# Designing a minibinder against a uracil-DNA glycosylase-like protein

This site poses a mixed chemical problem: lysines and arginines, which are costly to pull out of water, lie among glycines, small side chains and a few larger nonpolar ones, spread over a helix, a strand and several loops. The target is a uracil-DNA glycosylase-like domain-containing protein from Synergistaceae, and the binder is a 76-residue minibinder with two helices joined by a loop. All structures and binding outcomes here are computational estimates, and none has been measured.

Target sequence: MKYSFAPIIDGSSRVLILGSLPGDRSLADARYYAHPRNAFWRILYGFWGETPPDDFGARYEYILRRRLALWDVVKCAARDGSSDGKIKDETPNEIPALLESHPGVSLILFNGGCAFAKYGKYFGAPQLPYRKLLSTSPTCAGRDEERRRMWHEALRLRFAENF

Starting binder: SAAEELRDMVEDVSDEIDEVNKFLDDMEEEIKSGSASDNGKAIVAFMKPEQKELNAEKAELQARLRAAEEEEARQQ

The predicted pose of the binder on its target:
Amino acid sequence: MKYSFAPIIDGSSRVLILGSLPGDRSLADARYYAHPRNAFWRILYGFWGETPPDDFGARYEYILRRRLALWDVVKCAARDGSSDGKIKDETPNEIPALLESHPGVSLILFNGGCAFAKYGKYFGAPQLPYRKLLSTSPTCAGRDEERRRMWHEALRLRFAENF
Amino acid sequence: SAAEELRDMVEDVSDEIDEVNKFLDDMEEEIKSGSASDNGKAIVAFMKPEQKELNAEKAELQARLRAAEEEEARQQ
Repeated sequence: MKYSFAPIIDGSSRVLILGSLPGDRSLADARYYAHPRNAFWRILYGFWGETPPDDFGARYEYILRRRLALWDVVKCAARDGSSDGKIKDETPNEIPALLESHPGVSLILFNGGCAFAKYGKYFGAPQLPYRKLLSTSPTCAGRDEERRRMWHEALRLRFAENF
Repeated sequence: SAAEELRDMVEDVSDEIDEVNKFLDDMEEEIKSGSASDNGKAIVAFMKPEQKELNAEKAELQARLRAAEEEEARQQ
């Protein structure tokens, strides 16, 4: 059984960023986007002209200070090949309930197409404005500038950047 | 080492491909049985290109891994 983390969110959050499910490295470290090659933190801090610190506690404080929120669409998924292990073995996080309790959130950013597709499967079309973004996963380096630009354009929908 | 990093990357993309394959198989079964919404067909159409790109990325990583492993063998 793979489990996602608790959401990083508070009453000031304006933008919710959703992944699909943490990768094995993130799960092992119990830290969002912990793989050293994952572009997420570099892209996010870079929007304000900064560099991510090594300390993940500081990164989570930064998320809240910048009025962002983090979660994943999938809460848990079975690893075994049980005979009935199809959709019933995957459990989504209660994202509609999170949004209801955090009415300041006005934009959803999907980190990768799988996150968007799984959201649609469990909840239908998002009822907030949203963007489907290129995954920050380290599987393709040839699209780094396109990914950075797409993420920064999405962040500009709610925030002023620092040049 | 370069080979160790590439093995990790191949494993990561392989796991992602397996997840996408399972998702698409389940969604297509729901569509055939009539239990999926109209949104389900759009989701499958959206994910097919993603699946194709992941398979291409895996093939590229495997080629790089073979080259790195050959280099390590020469250094022994």

Each round applies one or more swaps to the running best, initially the starting binder. Swaps always name binder residues.

Round 1. K22A+E29D leaves predicted binding about the same. The starting binder cannot be placed reliably on the target, and neither new helix 1 residue finds a lasting partner. The swaps are not kept.

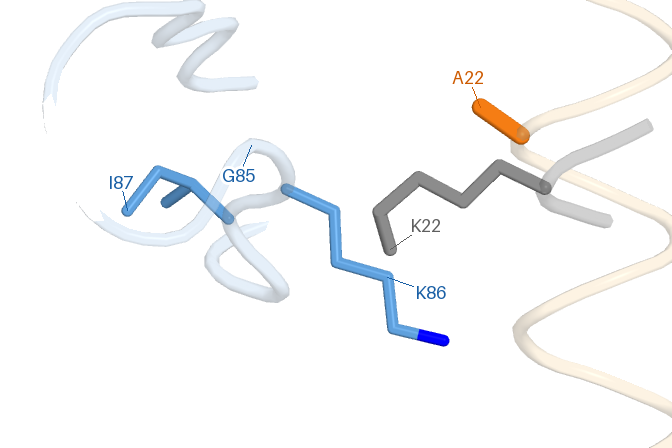
K22A near target G85, K86 and I87, with the old side chain gray, the new one orange and target residues blue. Throughout, dashed lines are the polar contacts of just the one model drawn; the description keeps to bonds found in a majority of the models.

Round 2. E57L, in helix 2, is predicted to weaken binding and is dropped. Leucine replaces a charge with a nonpolar group, but neither version docks convincingly, so contacts cannot explain the loss.

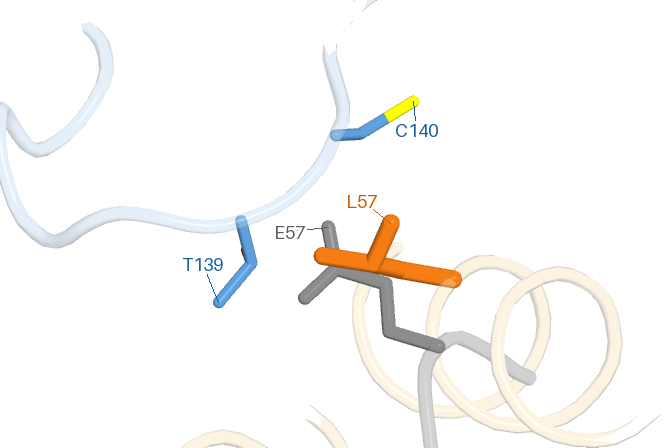
E57L with target T139 and C140.

Round 3. D26W+M27E+E57I is disfavored by the calculation and discarded. Helix 1 gains a bulky ring and has an acid moved along by one position, while helix 2 again loses a charge. The placement remains uncertain, leaving the cause open.

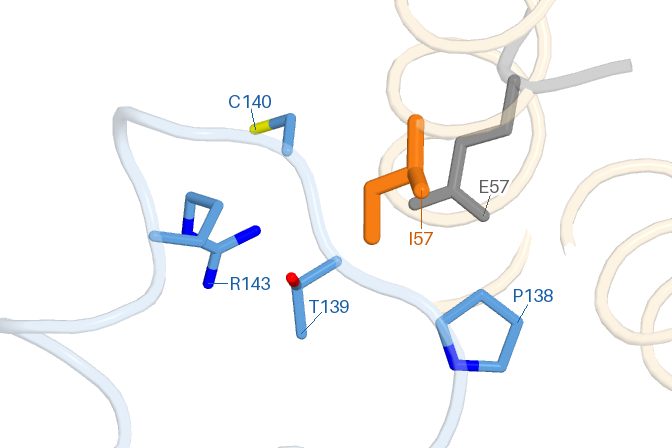
E57I with target P138, T139, C140 and R143.

Round 4. E53Q is predicted to strengthen binding and becomes the running best. The helix 2 glutamine keeps roughly the shape of glutamate without its charge. It holds no persistent contact with the target, so any benefit is probably indirect.

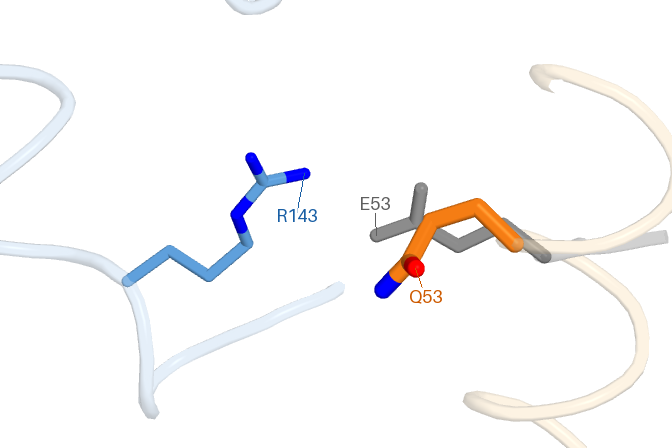
E53Q beside target R143.

Round 5. V13A+S37H is favored by the calculation and carried forward. In helix 1, alanine gives up most of valine's packing against target T139. In the loop, where serine had no regular partner, histidine hydrogen-bonds to the backbone of target Y122 and rests against F123 and G124. This new anchor plausibly drives the gain, though the swaps are not tested separately.

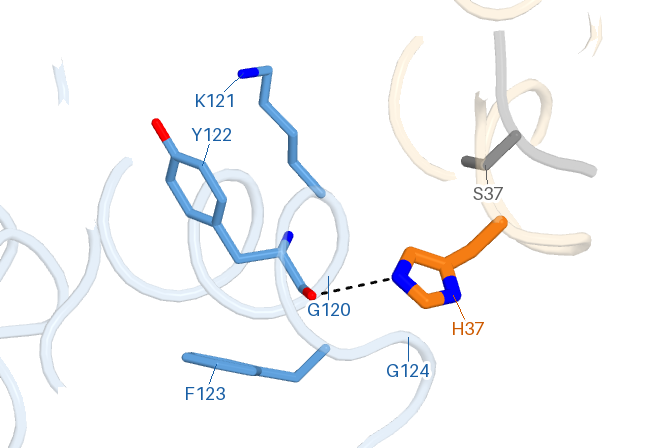
S37H with target residues G120 through G124.

Round 6. With E30M+H37Y, predicted binding weakens, and the pair is rejected. Helix 1 loses the salt bridge from E30 to target K121, and the loop loses its hold on target Y122 through G124. Neither replacement engages the target, and the binder docks differently. Either loss could be responsible.

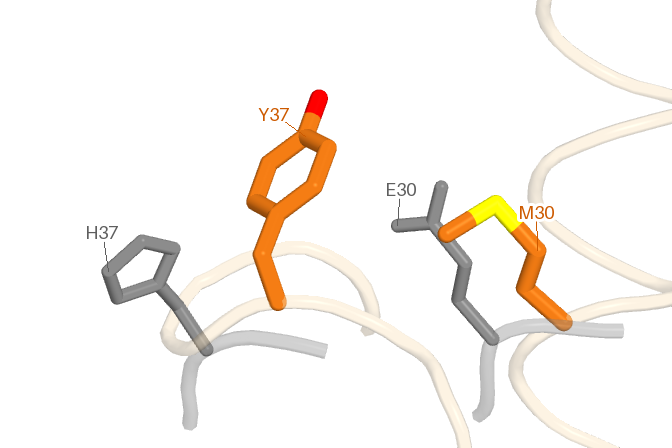
H37Y and E30M, with the old binder laid onto the new pose and no target residue near enough to draw.

Round 7. D12R+E19I+I43F is predicted to weaken binding greatly and is dropped. In the running best, binder E19 pairs with target R79 and lies against I87, binder I43 sits on target A117 and G120, and binder D12 only grazes the surface. The variant has no reliable placement. Losing the salt bridge or crowding a ring against the target helix might explain this.

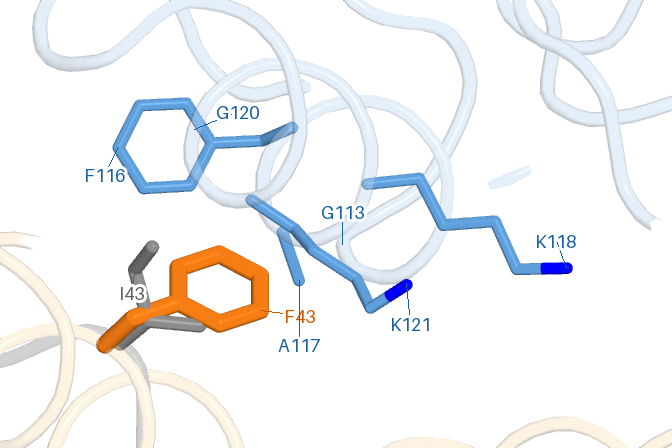
I43F laid onto the earlier pose, near target F116, A117, G120 and K121.

Round 8. E19V+M27Q is strongly disfavored by the calculation and set aside. Both swaps are in helix 1. Valine cannot form the salt bridge to target R79, and glutamine is more polar than the methionine that leans on target K121. Docking again becomes uncertain.

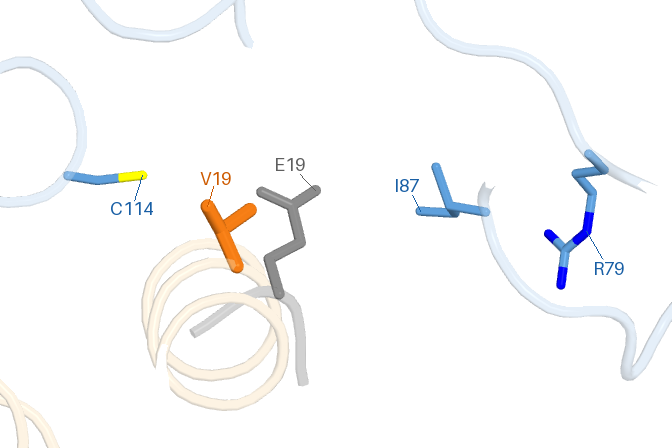
E19V with target R79, I87 and C114.

Round 9. M9I+H37P+Q53E brings a large drop in predicted binding and is not kept. The binder shifts, with its residue 9 moving from target R37 to T139 and its E53 pairing with target K132. Proline loses the histidine's loop contacts, and binder I43 leaves target A117. These losses apparently outweigh the new salt bridge.

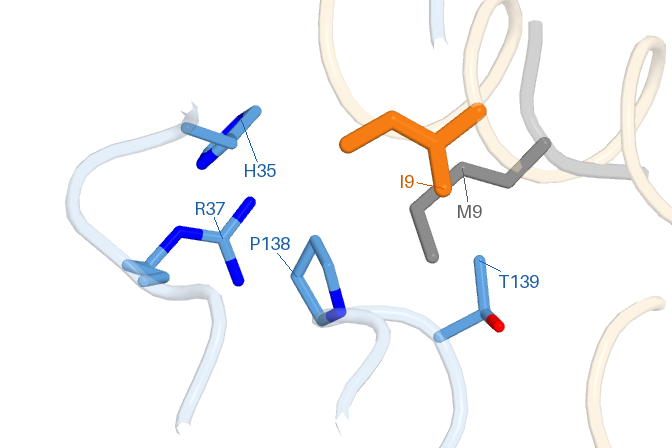
M9I near target H35, R37, P138 and T139, with the old binder laid onto the new pose.

Round 10. M27A+Q53N is predicted to weaken binding sharply and is discarded. Both side chains shorten, and the binder no longer settles in a credible position. Binder M27 had packed against target K121, whereas Q53 only brushed target R143. Together with round 8, this suggests that the methionine matters, although it is never changed alone.

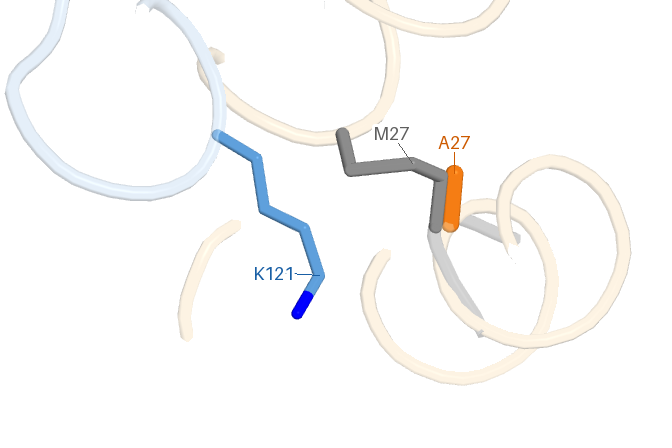
M27A laid onto the earlier pose, beside target K121.

Round 11. M9I+E57N is favored by the calculation and becomes the running best. Binder residue 9 trades packing on target R37 for P138 and T139, while N57, like the glutamate before it, only skims that loop. Further along helix 2, E60 now meets target A141, and L61 meets target T139 and A141. Both helices seem to fit this loop more closely, which suggests that M9I was not the main problem in round 9.

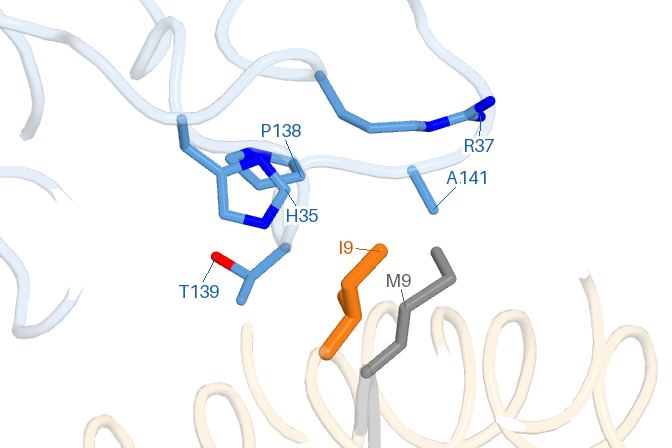
M9I with target R37, P138, T139 and A141.

Round 12. I9Y+A13I+D15T lowers predicted binding, so the running best stands. Tyrosine hydrogen-bonds to target R37 and packs against R37 and P138, isoleucine keeps alanine's contact with target T139, and threonine loses a faint contact with target S83 and G85. Meanwhile, binder E16 stops packing on target T139, and binder E60 and L61 come off target A141. The added bulk may push the helices away from this loop.

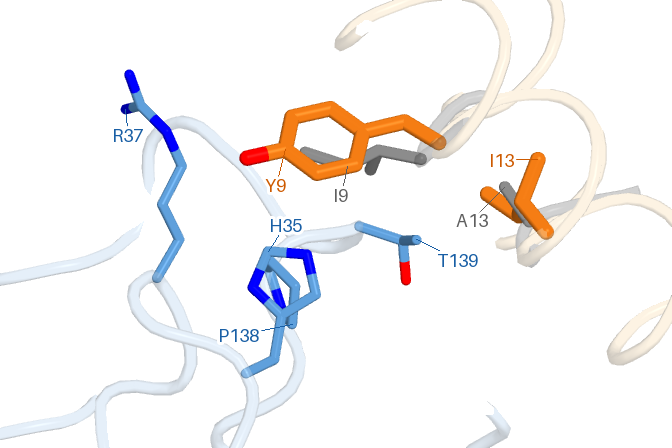
I9Y and A13I with target H35, R37, P138 and T139.

Round 13. F46T is disfavored by the calculation and rejected. The helix 2 phenylalanine covers target G113, F116 and K132, while threonine hardly reaches the latter two. Binder E50 gains a salt bridge to target K132, and binder E19 slips off target I87. Glycine leaves the target backbone exposed, and a broad ring probably fills that space better than a small polar group.

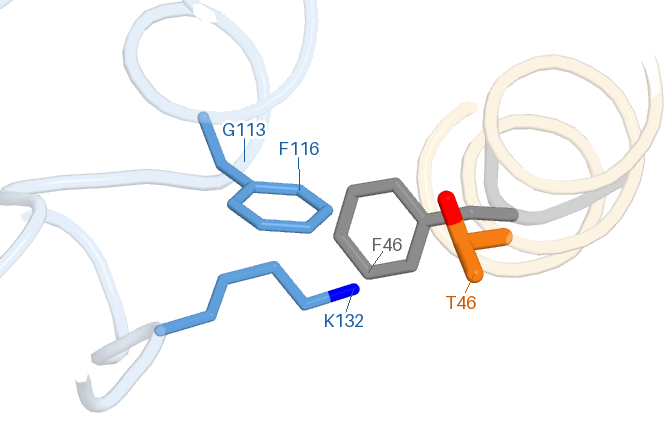
F46T with target G113, F116 and K132.

Round 14. I9P is predicted to weaken binding substantially and is dropped. Packing against target P138 and T139 disappears, as do the salt bridge from binder E5 to target R37 and the contacts of binder E19 and E60 with target I87 and A141, respectively. Proline lacks the backbone NH used in helical hydrogen bonds, so a distorted helix 1 could account for such widespread losses.

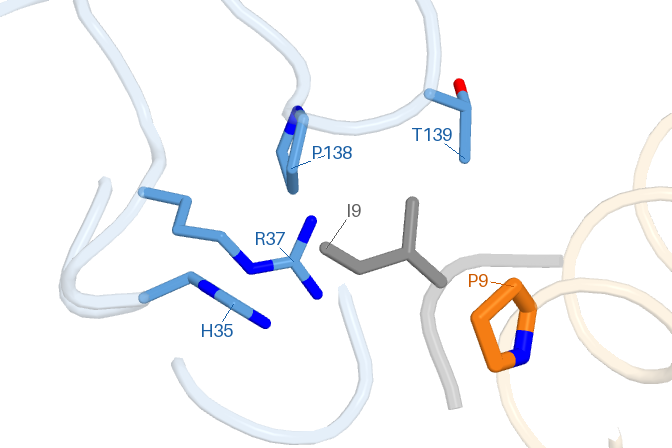
I9P with target H35, R37, P138 and T139.

Round 15. A2E+D26E+E50H strengthens predicted binding, and all three swaps are kept. In helix 1, the previously unengaged position 2 forms a salt bridge with target R37, and the longer acid at position 26 turns a glancing contact with target K121 into another. In helix 2, histidine lies against target G113, which glutamate scarcely reached. Any of these may contribute.

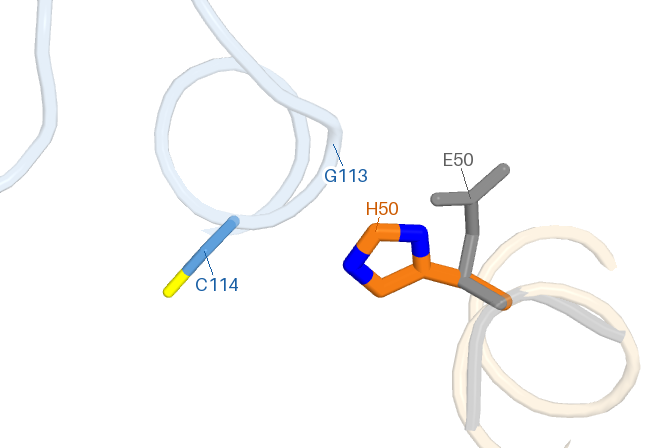
E50H with target G113 and C114.

Round 16. Q51R+Q53M is favored by the calculation and carried forward. Position 51 of helix 2 has no consistent partner before or after. Position 53 exchanges a hydrogen bond, which glutamine by now makes to target R143, for packing against target L134. That nonpolar contact is the likelier source of the gain, since a surface hydrogen bond must compete with water.

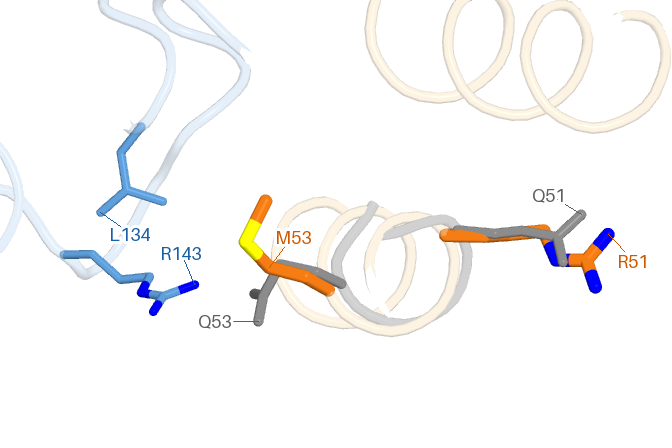
Q53M and Q51R with target L134 and R143.

Round 17. K22A+I31V makes little difference to predicted binding and is not adopted. Binder position 22 exchanges a marginal contact with target K88 for one with K86, and binder position 31 stays unengaged. As in round 1, the lysine appears dispensable.

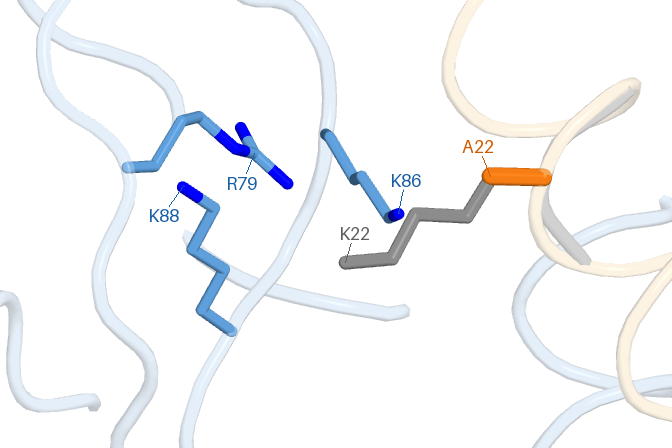
K22A with target R79, K86 and K88.

The best design overall comes from round 16. It carries A2E+M9I+V13A+D26E+S37H+E50H+Q51R+E53M+E57N, has a confidently modelled interface, and is predicted to bind far better than the starting binder.

Final binder: SEAEELRDIVEDASDEIDEVNKFLDEMEEEIKSGSAHDNGKAIVAFMKPHRKMLNANKAELQARLRAAEEEEARQQ

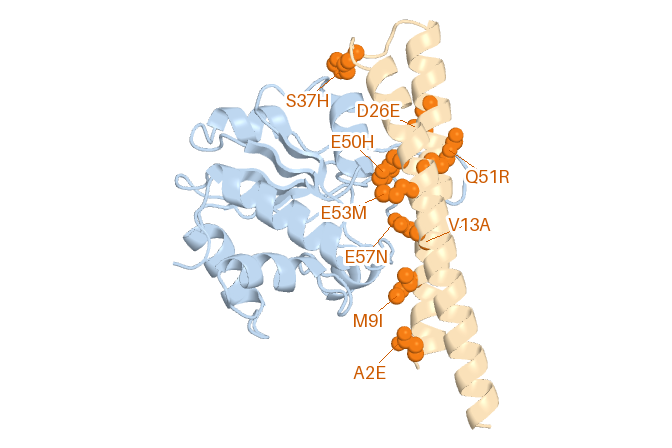
The final complex, with the target pale blue, the binder pale orange and side chains that differ from the start as orange spheres.

The predictions favor nonpolar packing along the target helix. Binder F23, M27, I43 and M47 together cover target A117, K118, G120 and K121, while the rings of binder F46 and H50 lie over target G113. Of these, only F46 is supported by a lone swap. At the end of that helix, the favored binder loop residue is histidine at 37, which hydrogen-bonds to the target backbone. Elsewhere, the favored design places methionine at 53 against target L134, and I9, a small A13 and L61 around the target loop from P138 to A141.

Acids at binder positions 2 and 5 meet target R37, and one at 30 meets target K121. Binder E19 pairs with target K118 in the final model, where the E26 salt bridge is no longer evident. Binder D12 and E19 also lie near the like charges of target D24 and E90, so acids may not suit every spot equally. The calculations disfavor proline at binder position 9 and threonine at 46, along with combinations that add bulk at 9 and 13 or replace E19, M27, E30 or H37.